User: The target is the HTH-type transcriptional repressor nemR.

Target sequence: MSSELSANSPTDSATPRRKRGRPPKAVSVQLDVKRTIIRTGVEVLTESPFSASSLDYILKRAGVPKGSFYYYFESKEAFGMAVLEQYDSFFARLLQRTLGDETRLPLDRIAAFVDAAASGMAKYQFNRGCAVGNLAHEVAKLPPAFRQKLMQVFDQWEAKLAVCLRDAVAAGQIAHHVDINIQASFFWTGWEGAVLRARLEQTRRPLDLFLQGFIAGLSVSN

Starting minibinder: SEEDERIEDRIKELAYRALSANREEAKKIHQELERILDMLEERGKEDLADLAFLAIEFVEERHGSF

The predicted pose of the binder on its target:
Amino acid sequence: MSSELSANSPTDSATPRRKRGRPPKAVSVQLDVKRTIIRTGVEVLTESPFSASSLDYILKRAGVPKGSFYYYFESKEAFGMAVLEQYDSFFARLLQRTLGDETRLPLDRIAAFVDAAASGMAKYQFNRGCAVGNLAHEVAKLPPAFRQKLMQVFDQWEAKLAVCLRDAVAAGQIAHHVDINIQASFFWTGWEGAVLRARLEQTRRPLDLFLQGFIAGLSVSN
Amino acid sequence: SEEDERIEDRIKELAYRALSANREEAKKIHQELERILDMLEERGKEDLADLAFLAIEFVEERHGSF
Repeated sequence: MSSELSANSPTDSATPRRKRGRPPKAVSVQLDVKRTIIRTGVEVLTESPFSASSLDYILKRAGVPKGSFYYYFESKEAFGMAVLEQYDSFFARLLQRTLGDETRLPLDRIAAFVDAAASGMAKYQFNRGCAVGNLAHEVAKLPPAFRQKLMQVFDQWEAKLAVCLRDAVAAGQIAHHVDINIQASFFWTGWEGAVLRARLEQTRRPLDLFLQGFIAGLSVSN
Repeated sequence: SEEDERIEDRIKELAYRALSANREEAKKIHQELERILDMLEERGKEDLADLAFLAIEFVEERHGSF
């Protein structure tokens, strides 16, 4: 199966016959091969334990020869870090489009995030979860650089939500005494649990319930 | 779709142009790729968005951050 694909050849229909002038082969091939390998990595990281998946399994699933893989990545672990970095970028932009959307009241921005994430998971029948949460679960089996990056990612997510929650205080949606940093940290901890349950149940219901509980908890001082 | 093919070709063309770009040209290429990435994510075009992100990294590897 994987032997039918080459790192130096596009895997799409453009190779057999071109509809128009061909983009320069080296750049087009590099981007297409990286896209294929990274997409497979996201599938692996969101579906199953990364540390338990062999490089041979990943390459067979991606349809990419081992020589082509090592042209782009030094190791399975370097590949895993590249996938994490791409997911981090994707998720940061999702947060900006939702938590950063100043056209909504702050608590509605949080609801918009949950809806966008739930809709995204629904496209894959909730068979895919959160790559960050999944890697965090197995971090003891990964090189130390993964722990550092995952902590940085969660810190960035917490900072983004904290801005939104401070805006909610300023808008009178939540009380001034609410500890924003505790709530931001709690949200992302609970979010990972909600994602786990959504995958188990194959529905968005746990994500929606988590949102409801989080918002209700903001009204209650503890 | 034909629009998706045009966007894909545009992303690859921009990445190719970055090979011979000076820093000012590379900055403009980077900015256009960022706009394309934002649009693709808003439209839910995940596969093309992945390509755009990789093209941005390709530009940054050669020219540094902006």

Expert: All structures and effects on binding here are computational predictions, not measurements.

User: The first trial is D50E. In helix 3, binder D50 rests against target R35 and hydrogen-bonds to Q86. Would you expect the change to destabilise the complex?

Expert: Yes, it is likely destabilised. E50 forms a salt bridge with target R39 and touches Q86, but the hydrogen bond goes, as do salt bridges from binder E41 and D47. The extra methylene probably misplaces the carboxylate. The starting design remains the baseline.

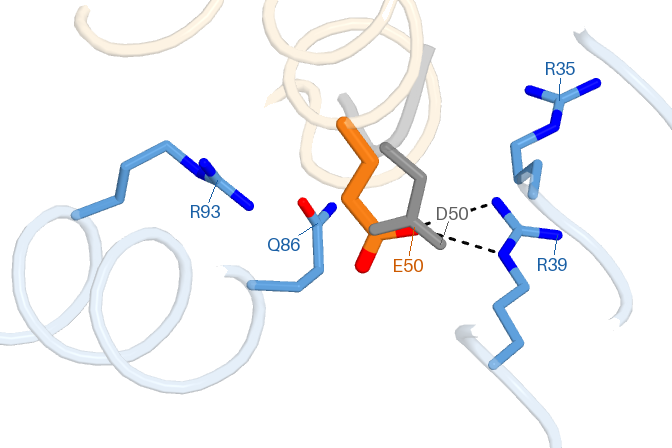
D50E beside target R35, R39 and Q86, with the old side chain gray, the new one orange and target residues blue. These views use one predicted model apiece and draw its polar contacts as dashes; a bond that most other predictions lack is treated as absent in the text.

User: Binder Y16, in helix 1, lies against target P24. Is the Y16L variant predicted to bind more strongly?

Expert: No, about as well. Leucine still covers P24, suggesting that this contact needs no aromatic ring. The baseline keeps Y16.

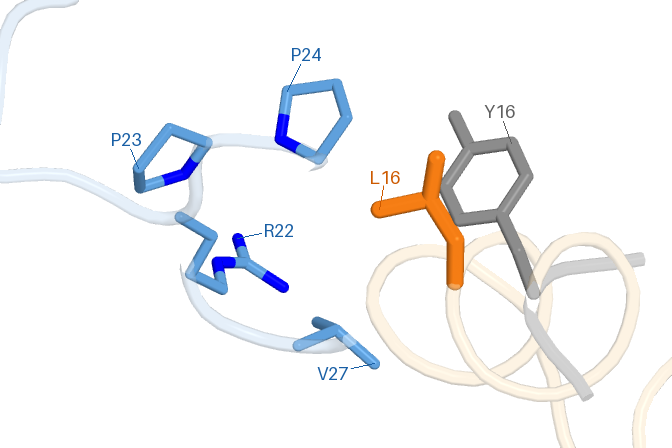
Y16L near target R22, P23, P24 and V27.

User: Binder E8 pairs with target R35 but sits near the like-charged D32, while binder E42 leans on target R97. Will E8I+E42Y let the binder engage more strongly?

Expert: No, less strongly, by the prediction. Neither new side chain finds a lasting contact. Giving up the R35 salt bridge may outweigh any relief of repulsion, though either change could be responsible. Both are dropped.

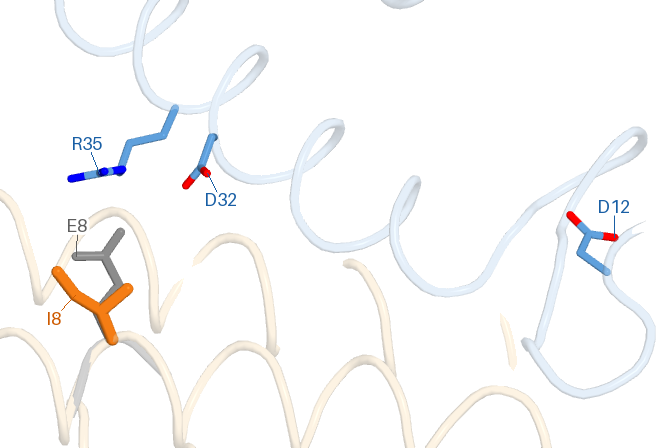
E8I near target D32 and R35.

User: In helix 3, binder F53 packs against target Q86 and S89, and R62 has no stable contact. Is F53Y+R62N predicted to be a better binder than the baseline?

Expert: Yes, it is the better binder in the prediction and becomes the baseline. Y53 keeps both contacts, and N62 only grazes target S3. The binder shifts, bringing its D50 into a salt bridge with target R39 and its L54 against I38. Removing a positive charge may suit this arginine-rich target, but the two changes are not separated.

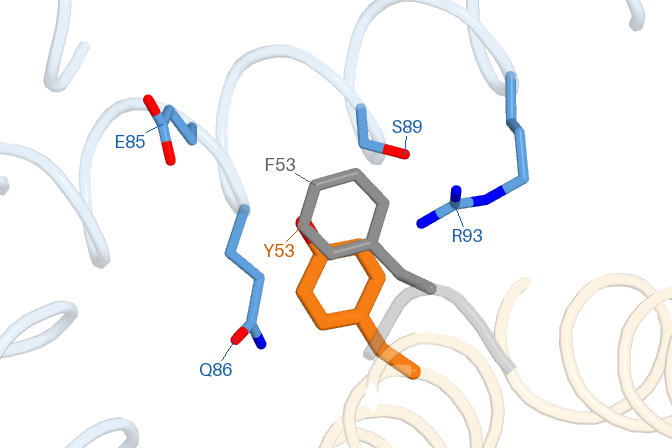
F53Y beside target E85, Q86 and S89.

User: Binder L54, midway along helix 3, touches target K34, R35 and I38. Say we engineer in L54V. Gain, loss or no real change?

Expert: A predicted gain, and it is carried forward. Valine keeps K34 and R35 and trades I38 for L31. The pose moves again, with binder F58 also reaching target L31 and D50 settling against R39. A shorter hydrophobic side chain probably lets the helix seat more snugly.

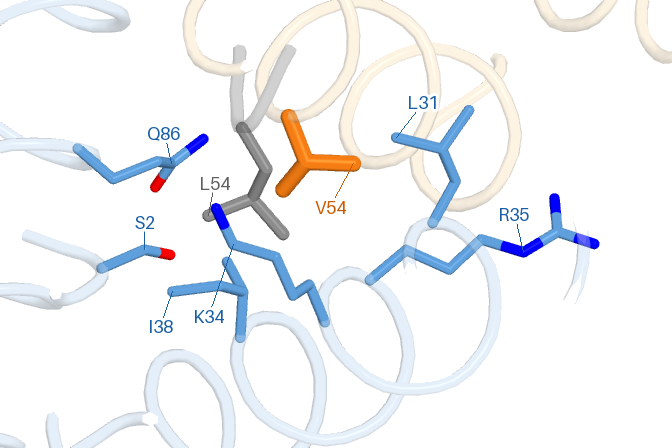
L54V among target L31, K34, R35 and I38.

User: Binder D50 now pairs with target R39 and hydrogen-bonds to Q86, while binder H63 makes no steady contact. Does D50E+H63I hurt binding?

Expert: Yes, it is predicted to hurt, so neither is kept. E50 still touches R39 but loses both polar bonds, and I63 finds no partner. H63I may contribute, but both glutamate trials lose the Q86 hydrogen bond, suggesting that aspartate's length fits here.

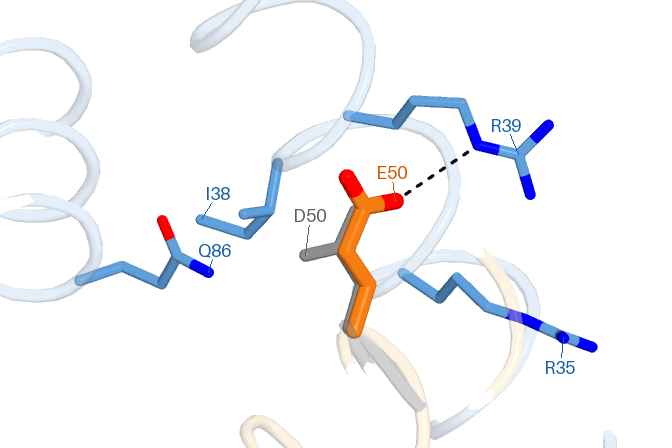
D50E near target R35, R39 and Q86.

User: Binder K12, in helix 1, hydrogen-bonds to target S28 and pairs with D32, close to the positive R35. Binder E57 pairs with target K34. Would you expect K12N+E57H to destabilise the complex?

Expert: Yes, the predicted destabilisation is large, and the baseline stays. The pose shifts, N12 merely rests on target P23 and S28, and H57 has no lasting contact. Losing two salt bridges together is a plausible cause.

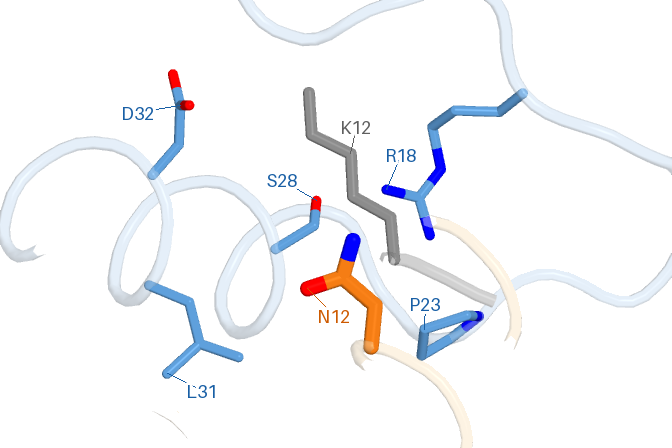
K12N near target P23, S28 and D32.

User: Binder D38, in helix 2, pairs with target R97, and binder F58 covers target V27, Q30 and L31. Is D38Y+F58H a stronger binder?

Expert: No, it is predicted to be far weaker and is discarded. No reliable pose emerges, so its contacts are unknown. The pair removes an acid facing an arginine and puts a polar ring on a largely hydrophobic patch, and either could be costly.

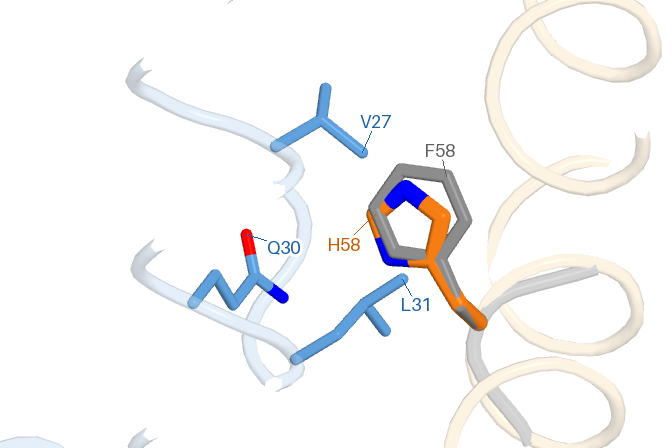
F58H laid onto the baseline's pose, beside target V27, Q30 and L31.

User: Binder D47 forms a salt bridge with target R35, and F58 still covers that patch. Will D47E+F58V let the binder engage more strongly?

Expert: No, the modelled binding is weaker, so both are dropped. E47 has a backbone hydrogen bond with R35 in place of the salt bridge, and V58 reaches only target L31. The patch seems to favor a large hydrophobic ring, though position 58 never changes alone.

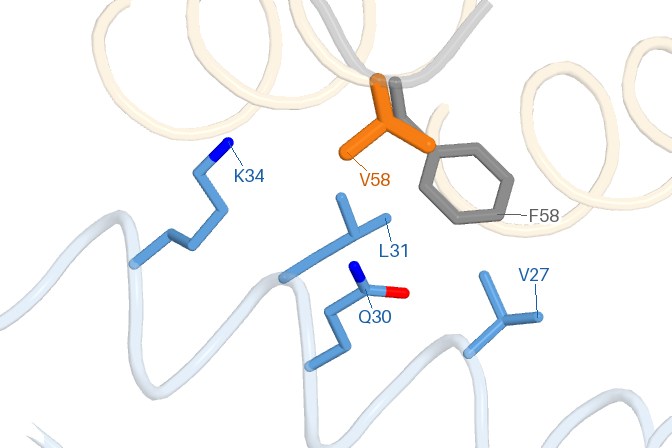
F58V near target V27, Q30 and L31.

User: In helix 3, binder L51 packs against target L31 and R35, and binder E61 pairs with target K34. Is L51M+E61A better than the baseline?

Expert: No, it is a much poorer binder in the prediction, with no dependable pose, and is not kept. Alanine cannot pair with K34, and flexible methionine may fit less well than leucine, but these explanations are tentative.

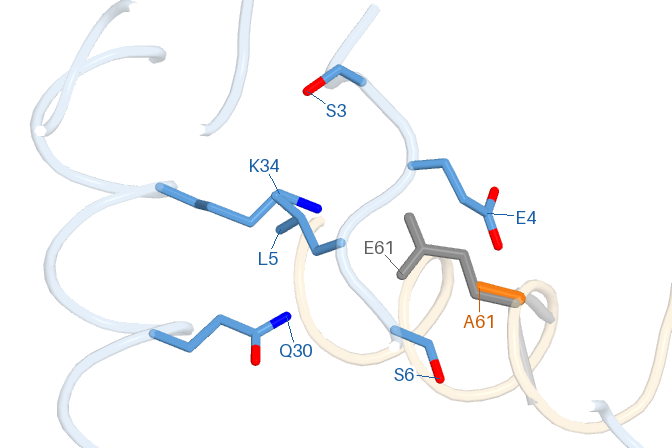
E61A laid onto the baseline's pose, near target Q30 and K34.

User: Binder I56, also in helix 3, has no steady contact with the target. Say we make I56A. Gain, loss or no real change?

Expert: A large predicted loss, so I56 stays. The variant cannot be placed with confidence, and interface contacts do not explain why. Isoleucine may support the binder's own core, holding the binding helix in position.

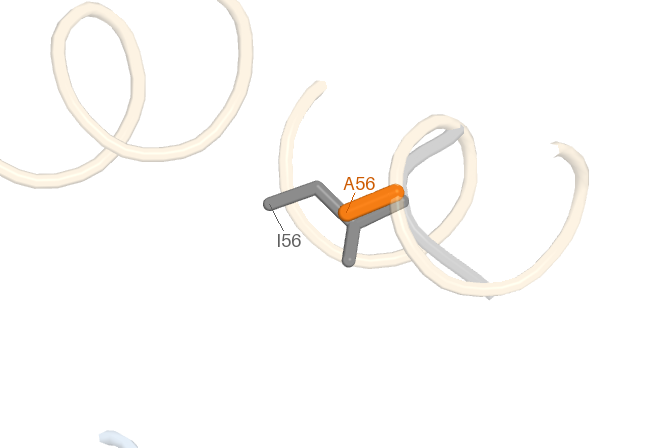
I56A laid onto the baseline's pose, with no target residue close enough to draw.

User: Binder E41, in helix 2, touches target F90 and pairs with R93 and R97. Binder Y53 rests on target Q86. Does E41S+Y53F hurt binding?

Expert: No, it is predicted to help, and this becomes the baseline. S41 only brushes the arginines, while binder E34 and D38 now pair with R93. The restored F53 spreads over target E85, Q86 and S89. Broader ring packing and rearranged salt bridges may together outweigh the lost links to R97.

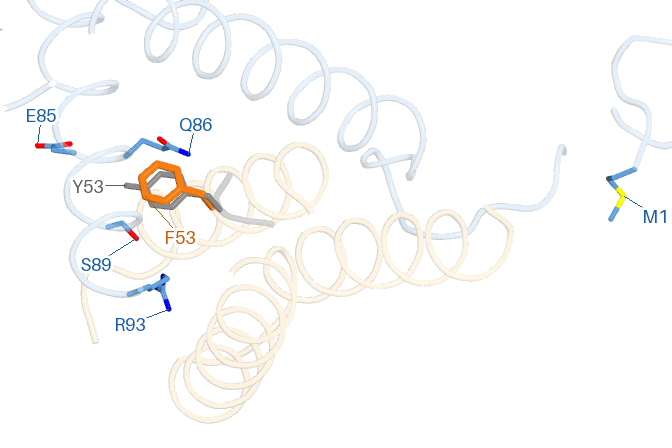
Y53F beside target E85, Q86 and S89.

User: Binder K12 still bonds to target S28 and D32, while S20, further along helix 1, has no regular partner. Would you expect K12H+S20Y to destabilise the complex?

Expert: Yes, it is likely much less stable, and both are dropped. H12 touches target S28 and L31 and hydrogen-bonds to D32, but the salt bridge is gone. Y20 hardly reaches target R22. Both K12 replacements lose that charge pair, suggesting it matters, though each comes with another change.

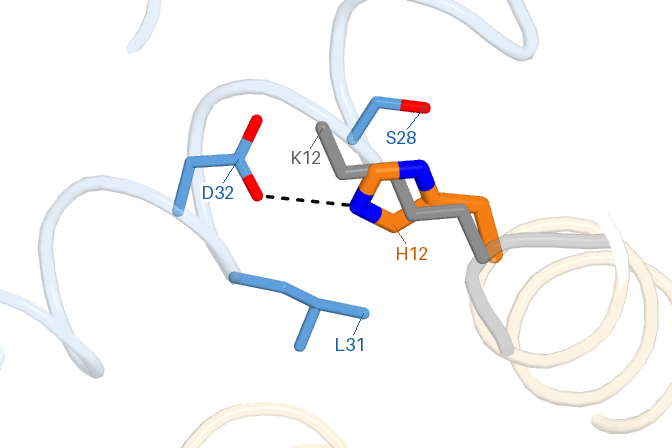
K12H beside target S28, L31 and D32.

User: Binder L19 lies against target R22, and binder D38 pairs with target R93. Is L19M+D38E a stronger binder?

Expert: No, it is predicted to be weaker, so the baseline holds. M19 just skims target V27, E38 finds no stable partner, and binder E34 also loses R93. The thinner packing or the lost salt bridges could account for it.

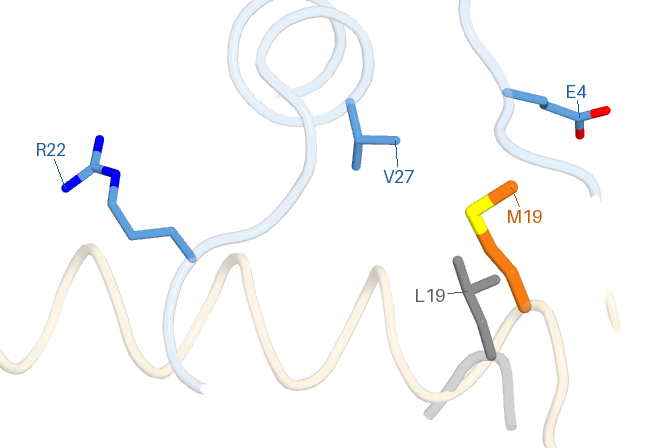
L19M near target R22 and V27.

User: At the start of helix 3, binder E46 pairs with target R39 and K123 and hydrogen-bonds to Y124. Binder F53 covers target E85, Q86 and S89. Will E46K+F53Y let the binder engage more strongly?

Expert: No, less strongly in the prediction, and neither is kept. K46 gives up those bonds and lands near the positive target R128. Y53 still packs and adds hydrogen bonds to the target backbone. Since tyrosine featured in an earlier improvement, the charge reversal is the likelier cause.

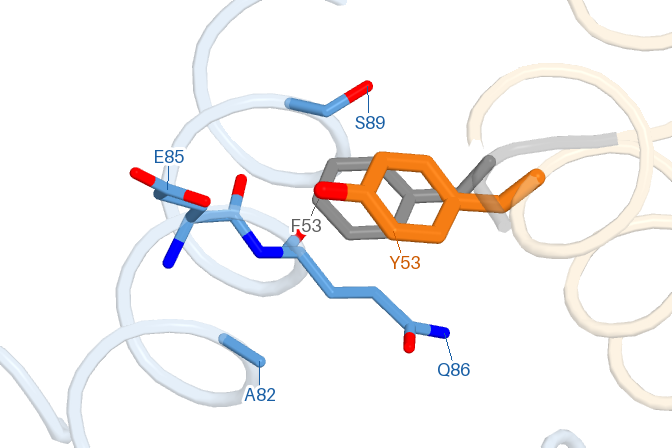
F53Y near target E85, Q86 and S89.

User: Binder F53 has those same contacts, and E61 pairs with target K34. Is F53L+E61Q better than the baseline?

Expert: No, it is predicted to be poorer and is dropped. L53 touches only target Q86, Q61 scarcely meets K34, and both salt bridges to target R93 disappear. Less coverage and a neutralised acid may each contribute.

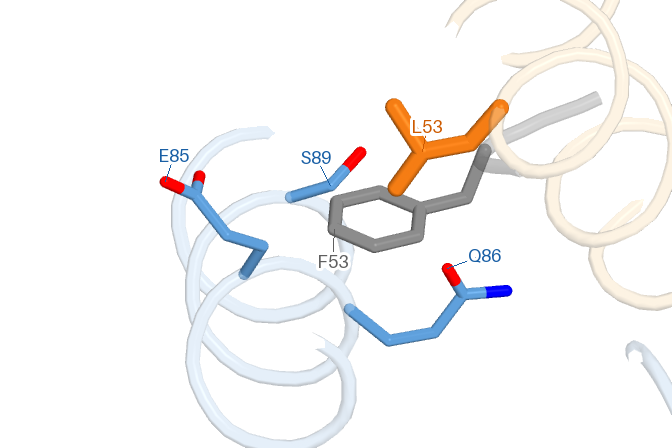
F53L beside target E85, Q86 and S89.

User: Which design is best overall, and what does this target want?

Expert: The best carries E41S+L54V+R62N, with a confidently modelled interface and far better predicted binding than the start.

Final sequence: SEEDERIEDRIKELAYRALSANREEAKKIHQELERILDMLSERGKEDLADLAFVAIEFVEENHGSF

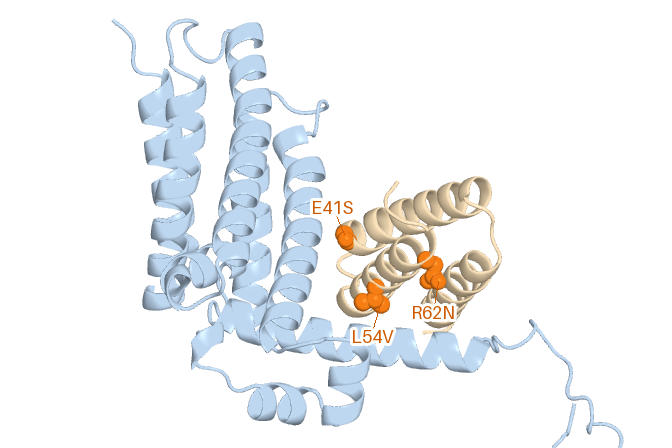
The final complex, with the target pale blue, the binder pale orange and side chains that differ from the start as orange spheres.

The predictions favor a helix 3 that combines hydrophobic packing with well-placed acids. Binder L51, a compact V54 and an aromatic F58 cover the target surface from V27 to R35, and an aromatic ring at 53 lies against target Q86. Valine at 54 is the only improvement isolated on its own.

Around these, they favor binder E46, D47, D50 and E61 facing target K123, R35, R39 and K34, with E34 and D38 pairing with R93. In helix 1, binder E8 meets target R35 and K12 meets D32, while position 16 tolerates leucine.

They argue against lengthening D50 or trimming I56, even though I56 makes no steady target contact. Less certainly, since these changes come in pairs, they disfavor lengthening D38 or D47, removing the charge at 12 or 61, reversing it at 46, and shrinking the rings at 53 and 58.